A tyrosine on a loop of FMN-dependent NADH-azoreductase 1, from Cyanophyceae, marked one end of the site studied here. Beyond it lay a largely hydrophobic strand and a flanking helix, against which a 64-residue minibinder was modelled.

Target sequence: MIDEFLAAQVCVFGIPMYNYGVPANFKAYIDQIVRVGRTFAVTANGYEGLVTDDKKILVITTRGGSYKNSPLDFQEPYLKAIFELIGVTDVSFIHAENLAMGDEARQQSLSQARQVIQQFIATFAAS

Starting binder sequence: MSKKKKKKYLKRMAYFALEYLAYLFKKGKFKKILFFLAADDDDDDDVLVYFVDKDKKIKKKYIK

All structures and binding outcomes described here were computed, not measured. At the start, the binder's first strand paired with the target's backbone from Val10 to Gly14, while its helix reached from the target's Tyr18 to the target's Ile121 and Ala125. Each mutant was made from the working design, the best design up to that point, and compared with it.

The first mutant changed alanine 38 to asparagine. This binder loop residue had hydrogen-bonded through its backbone to target Gly14 and Asn25 and rested on target Phe26. The edit appeared to have no effect on predicted binding and was not kept. Asn38 retained the Gly14 bond but exchanged its other partners for target Pro16 and Pro23, probably an even trade.

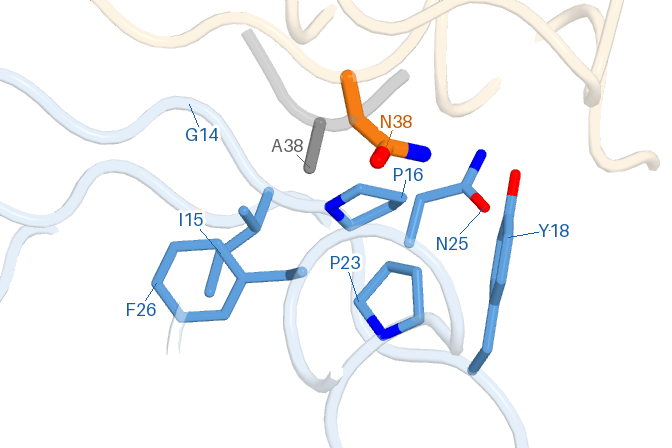
Alanine 38 to asparagine near target Gly14, Pro16, Pro23, Asn25 and Phe26, with the old side chain gray, the new one orange and target residues blue. Only one of the repeated predictions is pictured each time, with dashes for its possible hydrogen bonds; the discussion ignores those that don't recur across predictions.

The next mutant combined lysine 3 to methionine, leucine 10 to histidine and valine 47 to threonine. In the binder's helix, Lys3 had touched target Tyr18 and Leu10 had covered target Gly14 to Pro16 and Ile60 to Thr62; Val47, in the second strand, had no lasting partner. In a word, the predicted outcome was neutral, and the starting design stayed. Met3 left the target and His10 lost target Ile60 and Thr61, but Thr47 hydrogen-bonded to target Asn25, perhaps offsetting those losses.

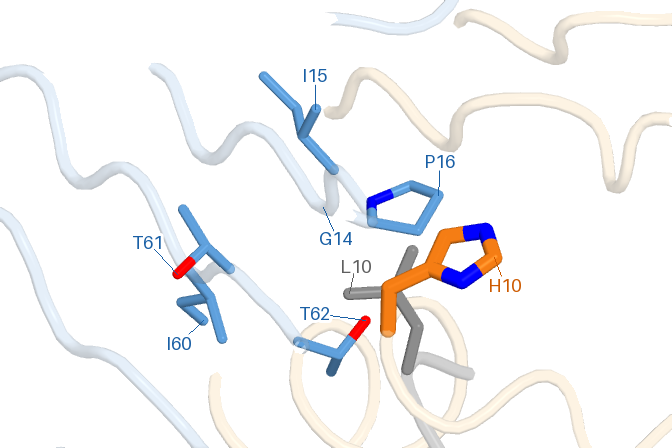
Leucine 10 to histidine among target Gly14 to Pro16 and Ile60 to Thr62.

Lysine 32 to phenylalanine altered the loop before the binder's first strand, where the lysine lay against target Ala7 and shared a backbone hydrogen bond with target Gln9. The edit was expected to lower affinity and was dropped. Phe32 made the same contacts, so these did not explain the result.

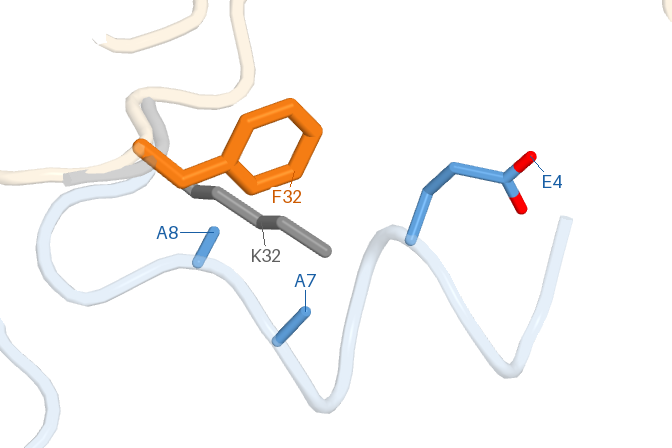
Lysine 32 to phenylalanine beside target Glu4, Ala7 and Ala8.

Glycine 28 to tyrosine added a side chain at the end of the binder's helix, where there had been no stable target contact. Introducing it was predicted to raise binding, and this mutant became the working design. Tyr28 settled against target Ile121, plausibly covering more hydrophobic surface. The binder also shifted: its Lys7 replaced its Lys3 at target Tyr18, its Tyr9 bonded to the backbone of target Leu99, and its Met1 left target Leu99 and Ala100.

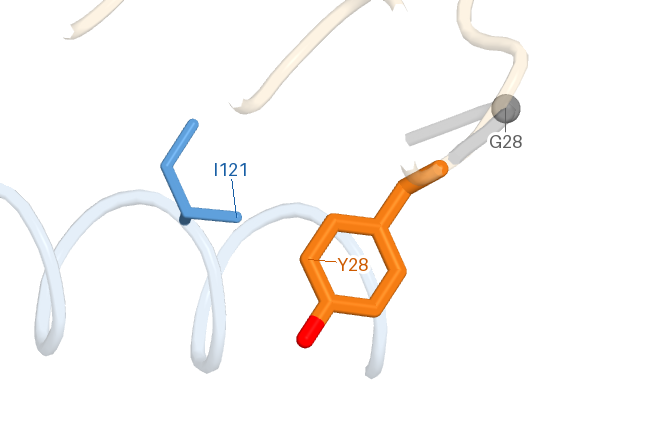
Glycine 28 to tyrosine beside target Ile121, with the old binder laid onto the new pose.

Three helix edits followed together: lysine 3 to histidine, methionine 13 to histidine and alanine 14 to tyrosine. In the shifted pose, Lys3 had grazed target Asn19, Met13 had met target Thr62, Leu99 and Leu110, and Ala14 had faced target Gly14. The set appeared to impair modelled binding severely and was discarded. His3 remained marginal, His13 traded target Thr62 for Arg106, and Tyr14 formed hydrogen bonds to target Ile15, Ile60 and Thr62. Crowding by the ring or loss of the nonpolar methionine may have outweighed these bonds, but neither was tested alone.

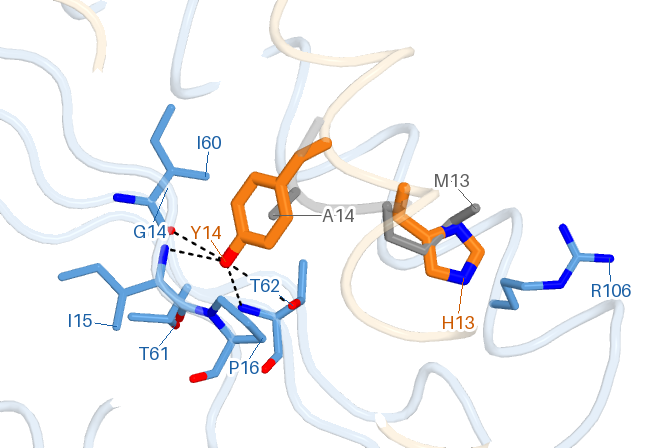
Alanine 14 to tyrosine and methionine 13 to histidine near target Gly14 to Pro16, Ile60 to Thr62 and Arg106.

Isoleucine 63 to phenylalanine enlarged a residue of the binder's third strand that leaned on target Met1. The computed effect was best summed up as neutral, and the isoleucine stayed. Phe63 only brushed target Ala28, suggesting that the original contact contributed little.

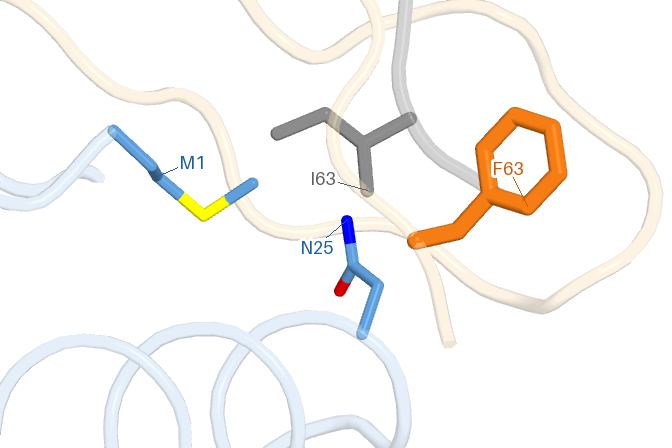
Isoleucine 63 to phenylalanine with target Met1 and Asn25.

Another mutant joined leucine 21 to alanine, phenylalanine 25 to tyrosine and aspartate 40 to lysine. On the binder's helix, Leu21 had nestled among target Leu58, Ile60, Ile117 and Ile121, and Phe25 against target Ile121 and Phe124; the loop residue Asp40 had met target Tyr18, Ala24 and Asn25. These edits were expected to lower affinity sharply and were rejected. Ala21 and Lys40 scarcely reached the target, while Tyr25 exchanged target Phe124 for Val10. An underfilled hydrophobic pocket was a likely contributor, although the effects could not be separated.

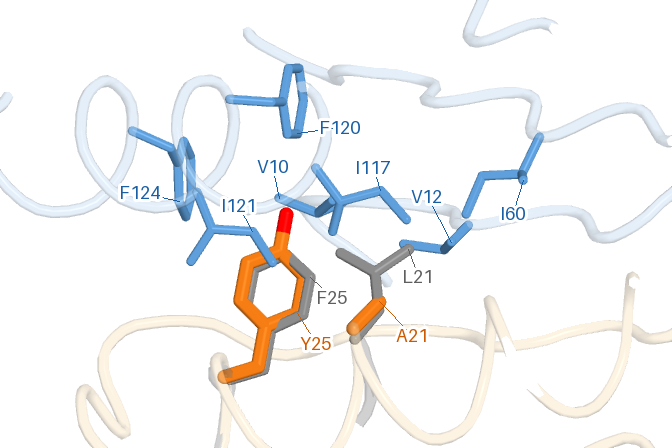
Phenylalanine 25 to tyrosine and leucine 21 to alanine among target Val10, Ile60, Ile117, Ile121 and Phe124.

Tyrosine 20 to glutamine replaced a ring on the binder's helix that lay along target Arg114, Ile117 and Gln118 and hydrogen-bonded to the last. Introducing it was predicted to lower binding greatly, so the tyrosine remained. Gln20 touched only target Ile121, and the binder moved, losing its newer contacts with target Tyr18 and Leu99 and recovering some from the start. The broad ring probably helped hold the two helices in register.

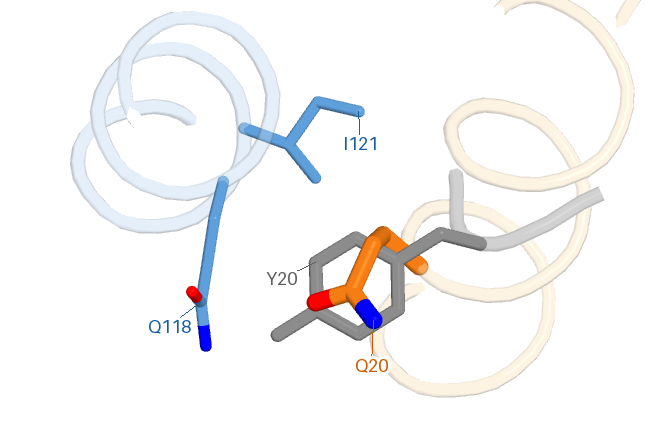
Tyrosine 20 to glutamine near target Gln118 and Ile121, with the old binder laid onto the new pose.

Lysine 32 to glycine removed the side chain from a binder loop residue whose backbone now bonded to target Gln9 and Val10. The edit appeared to impair predicted binding heavily and was set aside. Gly32 preserved those bonds, yet the pose changed and binder Lys7 parted from target Tyr18. Glycine may have loosened the loop, though the earlier phenylalanine result suggested that flexibility was not the whole explanation.

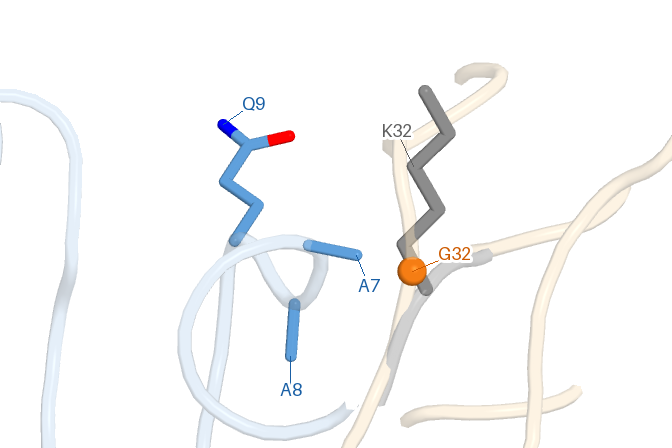
Lysine 32 to glycine beside target Ala7, Ala8 and Gln9.

Aspartate 40 to glutamate lengthened the acidic binder residue lying against target Tyr18, Ala24 and Asn25. In a word, the prediction was worse, and the working design was unchanged. Glu40 stayed on Tyr18 and bonded to the backbone of Ala24, but no longer fitted against Ala24 or Asn25. In this setting, the new bond apparently did not repay the lost packing.

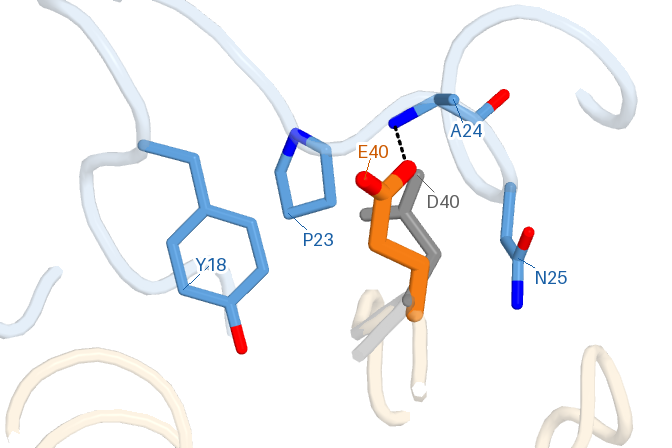
Aspartate 40 to glutamate with target Tyr18, Pro23, Ala24 and Asn25.

Phenylalanine 25 to methionine, lysine 31 to methionine and valine 47 to threonine were then combined. The binder's Phe25 had contacted target Ile121 and Phe124, its Lys31 had skimmed target Gln9, and its Val47 had rested on target Asn25. The combination was expected to lower affinity and was not adopted. Met25 kept the ring's partners, Met31 reached target Phe124, and Thr47 hydrogen-bonded to target Asn25. The contacts offered no clear cause, and no single edit could be blamed.

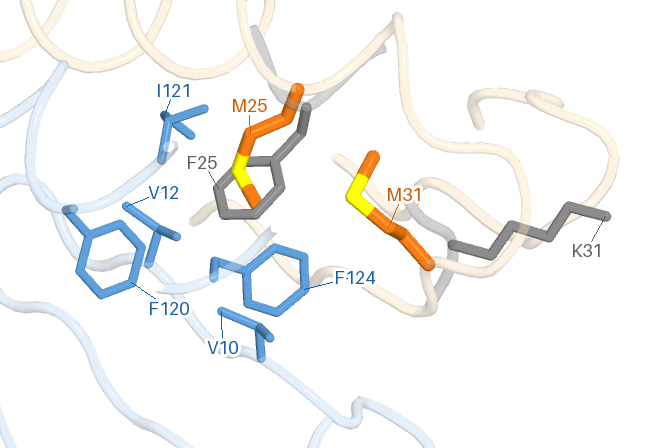
Phenylalanine 25 to methionine and lysine 31 to methionine near target Val10, Val12, Ile121 and Phe124.

The next mutant carried lysine 7 to arginine, isoleucine 33 to valine and lysine 61 to arginine, in the binder's helix, first strand and third strand. Lys7 had engaged target Tyr18, Ile33 had sat on target Val10, and Lys61 had hardly reached target Met1. Introducing these edits was predicted to raise binding, and all three entered the working design. Arg7 and Val33 maintained the old contacts, whereas Arg61 formed a salt bridge with target Glu4. That charge pairing was a plausible source of the gain, but binder residues 38 to 40 also rearranged their contacts.

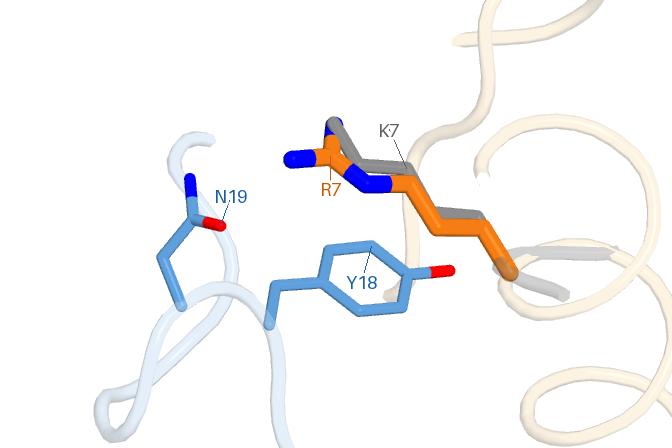
Lysine 7 to arginine beside target Tyr18 and Asn19.

Lysine 32 to glycine was repeated in this background, where the binder's lysine touched target Ala8 besides bonding to target Gln9 and Val10. It again appeared to impair computed binding severely and was dropped. The backbone bonds survived, but the Ala8 contact disappeared, as did more distant packing against target Pro16, Asn25 and Ile60. The lysine may therefore have influenced how the whole binder was seated.

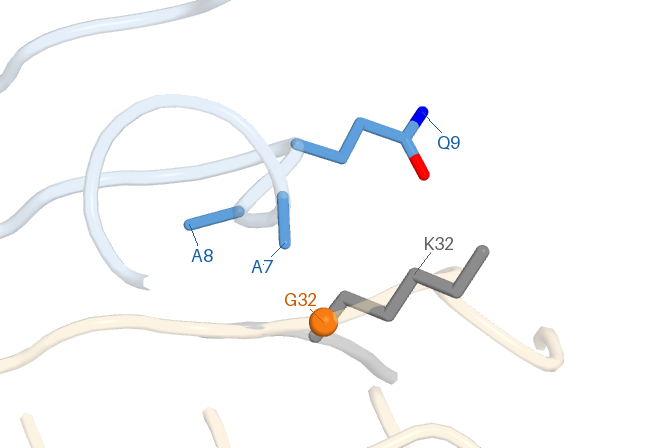
Lysine 32 to glycine with target Ala7, Ala8 and Gln9.

Arginine 61 to glycine changed the binder residue paired with target Glu4. The modelled outcome was, in short, worse, and Arg61 was retained. Gly61 had no persistent contact with the target. This supported a role for the salt bridge, although glycine could also have destabilized the strand.

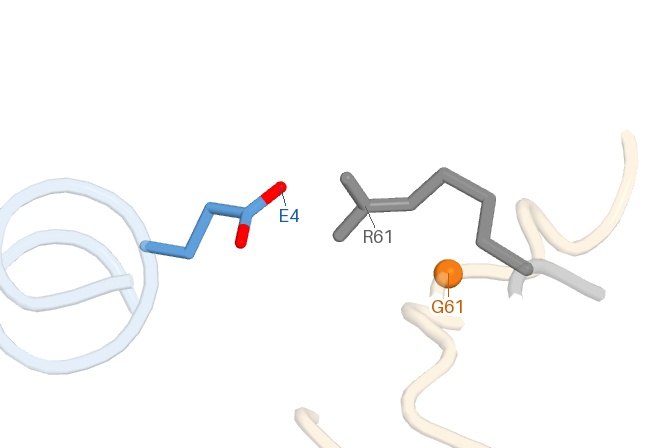
Arginine 61 to glycine opposite target Glu4.

Lysine 31 to leucine altered a binder loop position in only glancing contact with target Gln9. The edit was expected to lower affinity and was not carried forward. Leu31 was equally peripheral, so its contacts left the result unexplained. Since the mutant containing methionine here had also fallen behind, the position may have suited a charged side chain.

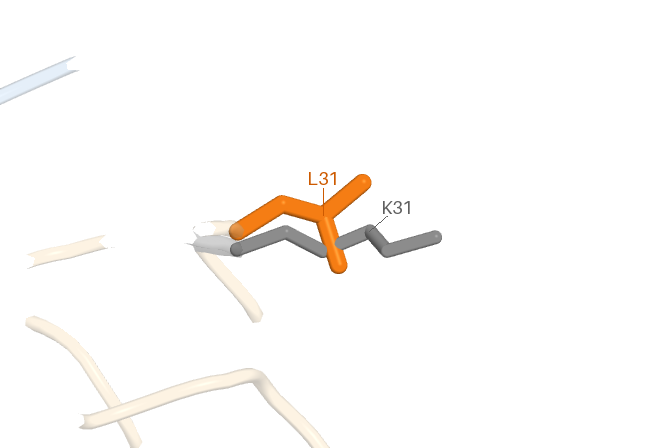
Lysine 31 to leucine, with no target residue close enough to be drawn.

Phenylalanine 36 to tyrosine added a hydroxyl in the binder's first strand, where the ring sat among target Phe13, Phe26 and Tyr29 and the backbone paired with target Val12 and Gly14. Introducing it was predicted to lower binding, and the phenylalanine stayed. Tyr36 had the same partners and gained no hydrogen bond to the target, so its hydroxyl probably paid a cost for leaving water.

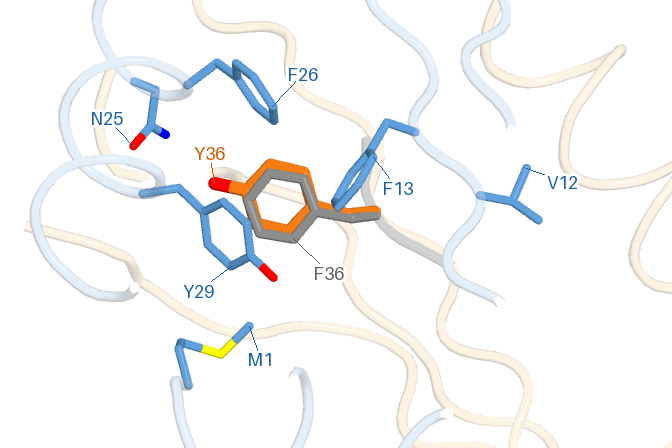
Phenylalanine 36 to tyrosine among target Val12, Phe13, Phe26 and Tyr29.

Aspartate 40 to glutamate was tried on the current working design, whose Asp40 bonded through its backbone to target Tyr18 and touched target Asn25. Here the edit appeared to improve predicted binding, and it was kept. Glu40 retained the Tyr18 bond, lay against target Tyr18, Pro23, Ala24 and Asn25, and hydrogen-bonded to the backbones of the latter two. Those residues began a helix, where free backbone amides commonly welcome a carboxylate. The edits adopted since the earlier attempt may have positioned the loop to use the longer side chain.

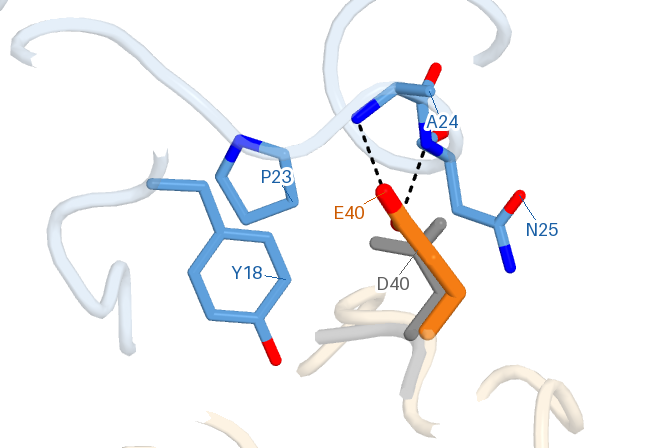
Aspartate 40 to glutamate near target Tyr18, Pro23, Ala24 and Asn25.

A further mutant combined alanine 14 to leucine, lysine 32 to glycine and phenylalanine 36 to valine. The binder's Ala14 had faced target Gly14, its Lys32 had bonded to target Gln9 and Val10, and its Phe36 had contacted target Met1, Phe13, Phe26 and Tyr29. Put briefly, the prediction was much worse, and none was kept. Leu14 spread across target Gly14 to Pro16 and Ile60 to Thr62, Gly32 held its backbone bonds, and Val36 lost target Met1 and Phe26. The glycine, very costly alone in earlier backgrounds, could have accounted for much of the decline.

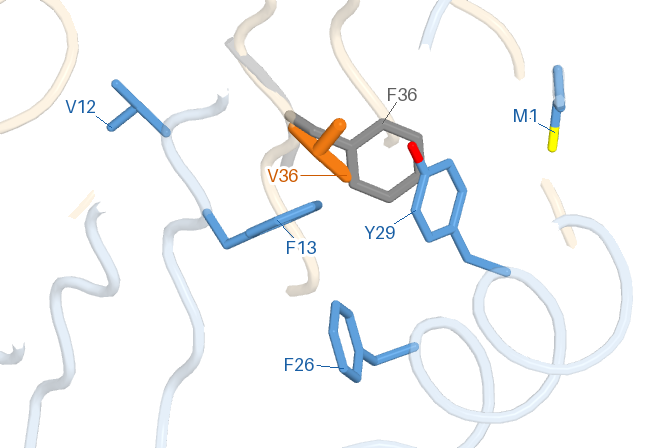
Phenylalanine 36 to valine among target Met1, Phe13, Phe26 and Tyr29.

Tyrosine 20 to isoleucine put a branched aliphatic side chain where the binder's ring had met target Arg114, Ile117 and Gln118. Introducing it was predicted to lower binding steeply, and it was rejected. Ile20 merely grazed Ile117, and the hydrogen bond to Gln118 was gone. Together with the glutamine result, this suggested that neither polarity nor hydrophobicity sufficed without the tyrosine's reach.

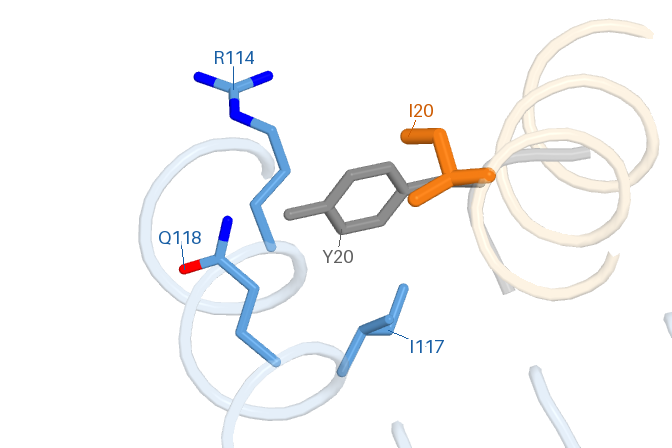
Tyrosine 20 to isoleucine beside target Arg114, Ile117 and Gln118.

The best design overall carried lysine 7 to arginine, glycine 28 to tyrosine, isoleucine 33 to valine, aspartate 40 to glutamate and lysine 61 to arginine. It was predicted to bind far better than the start, and its interface was modelled with confidence.

Final binder sequence: MSKKKKRKYLKRMAYFALEYLAYLFKKYKFKKVLFFLAAEDDDDDDVLVYFVDKDKKIKKRYIK

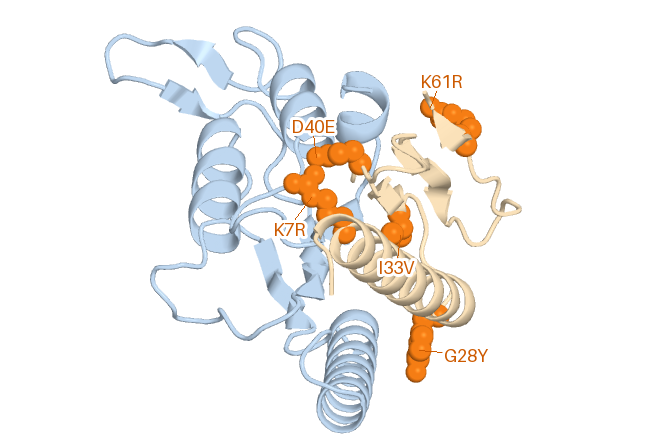
The whole final complex, with the target pale blue, the binder pale orange and the side chains that differ from the start as orange spheres.

Overall, the predictions favored a binder that paired its backbone, from residues 32 to 36, with target Gln9 to Gly14 and laid a hydrophobic helix face alongside. On that helix they favored tyrosine at position 20 against target Gln118 and at position 28 against target Ile121. Evidence from combined edits was also consistent with bulky nonpolar residues at binder positions 13, 21 and 25 and a small one at 14. Elsewhere the models preferred Phe36 in the target's aromatic cluster, Arg61 opposite target Glu4 and, only once the edits at 7, 33 and 61 were present, Glu40 at target Ala24 and Asn25. They disfavored shortening the binder's Tyr20, adding a hydroxyl to its Phe36, placing glycine at its positions 32 or 61, and exchanging its loop lysines 31 and 32 for hydrophobic residues.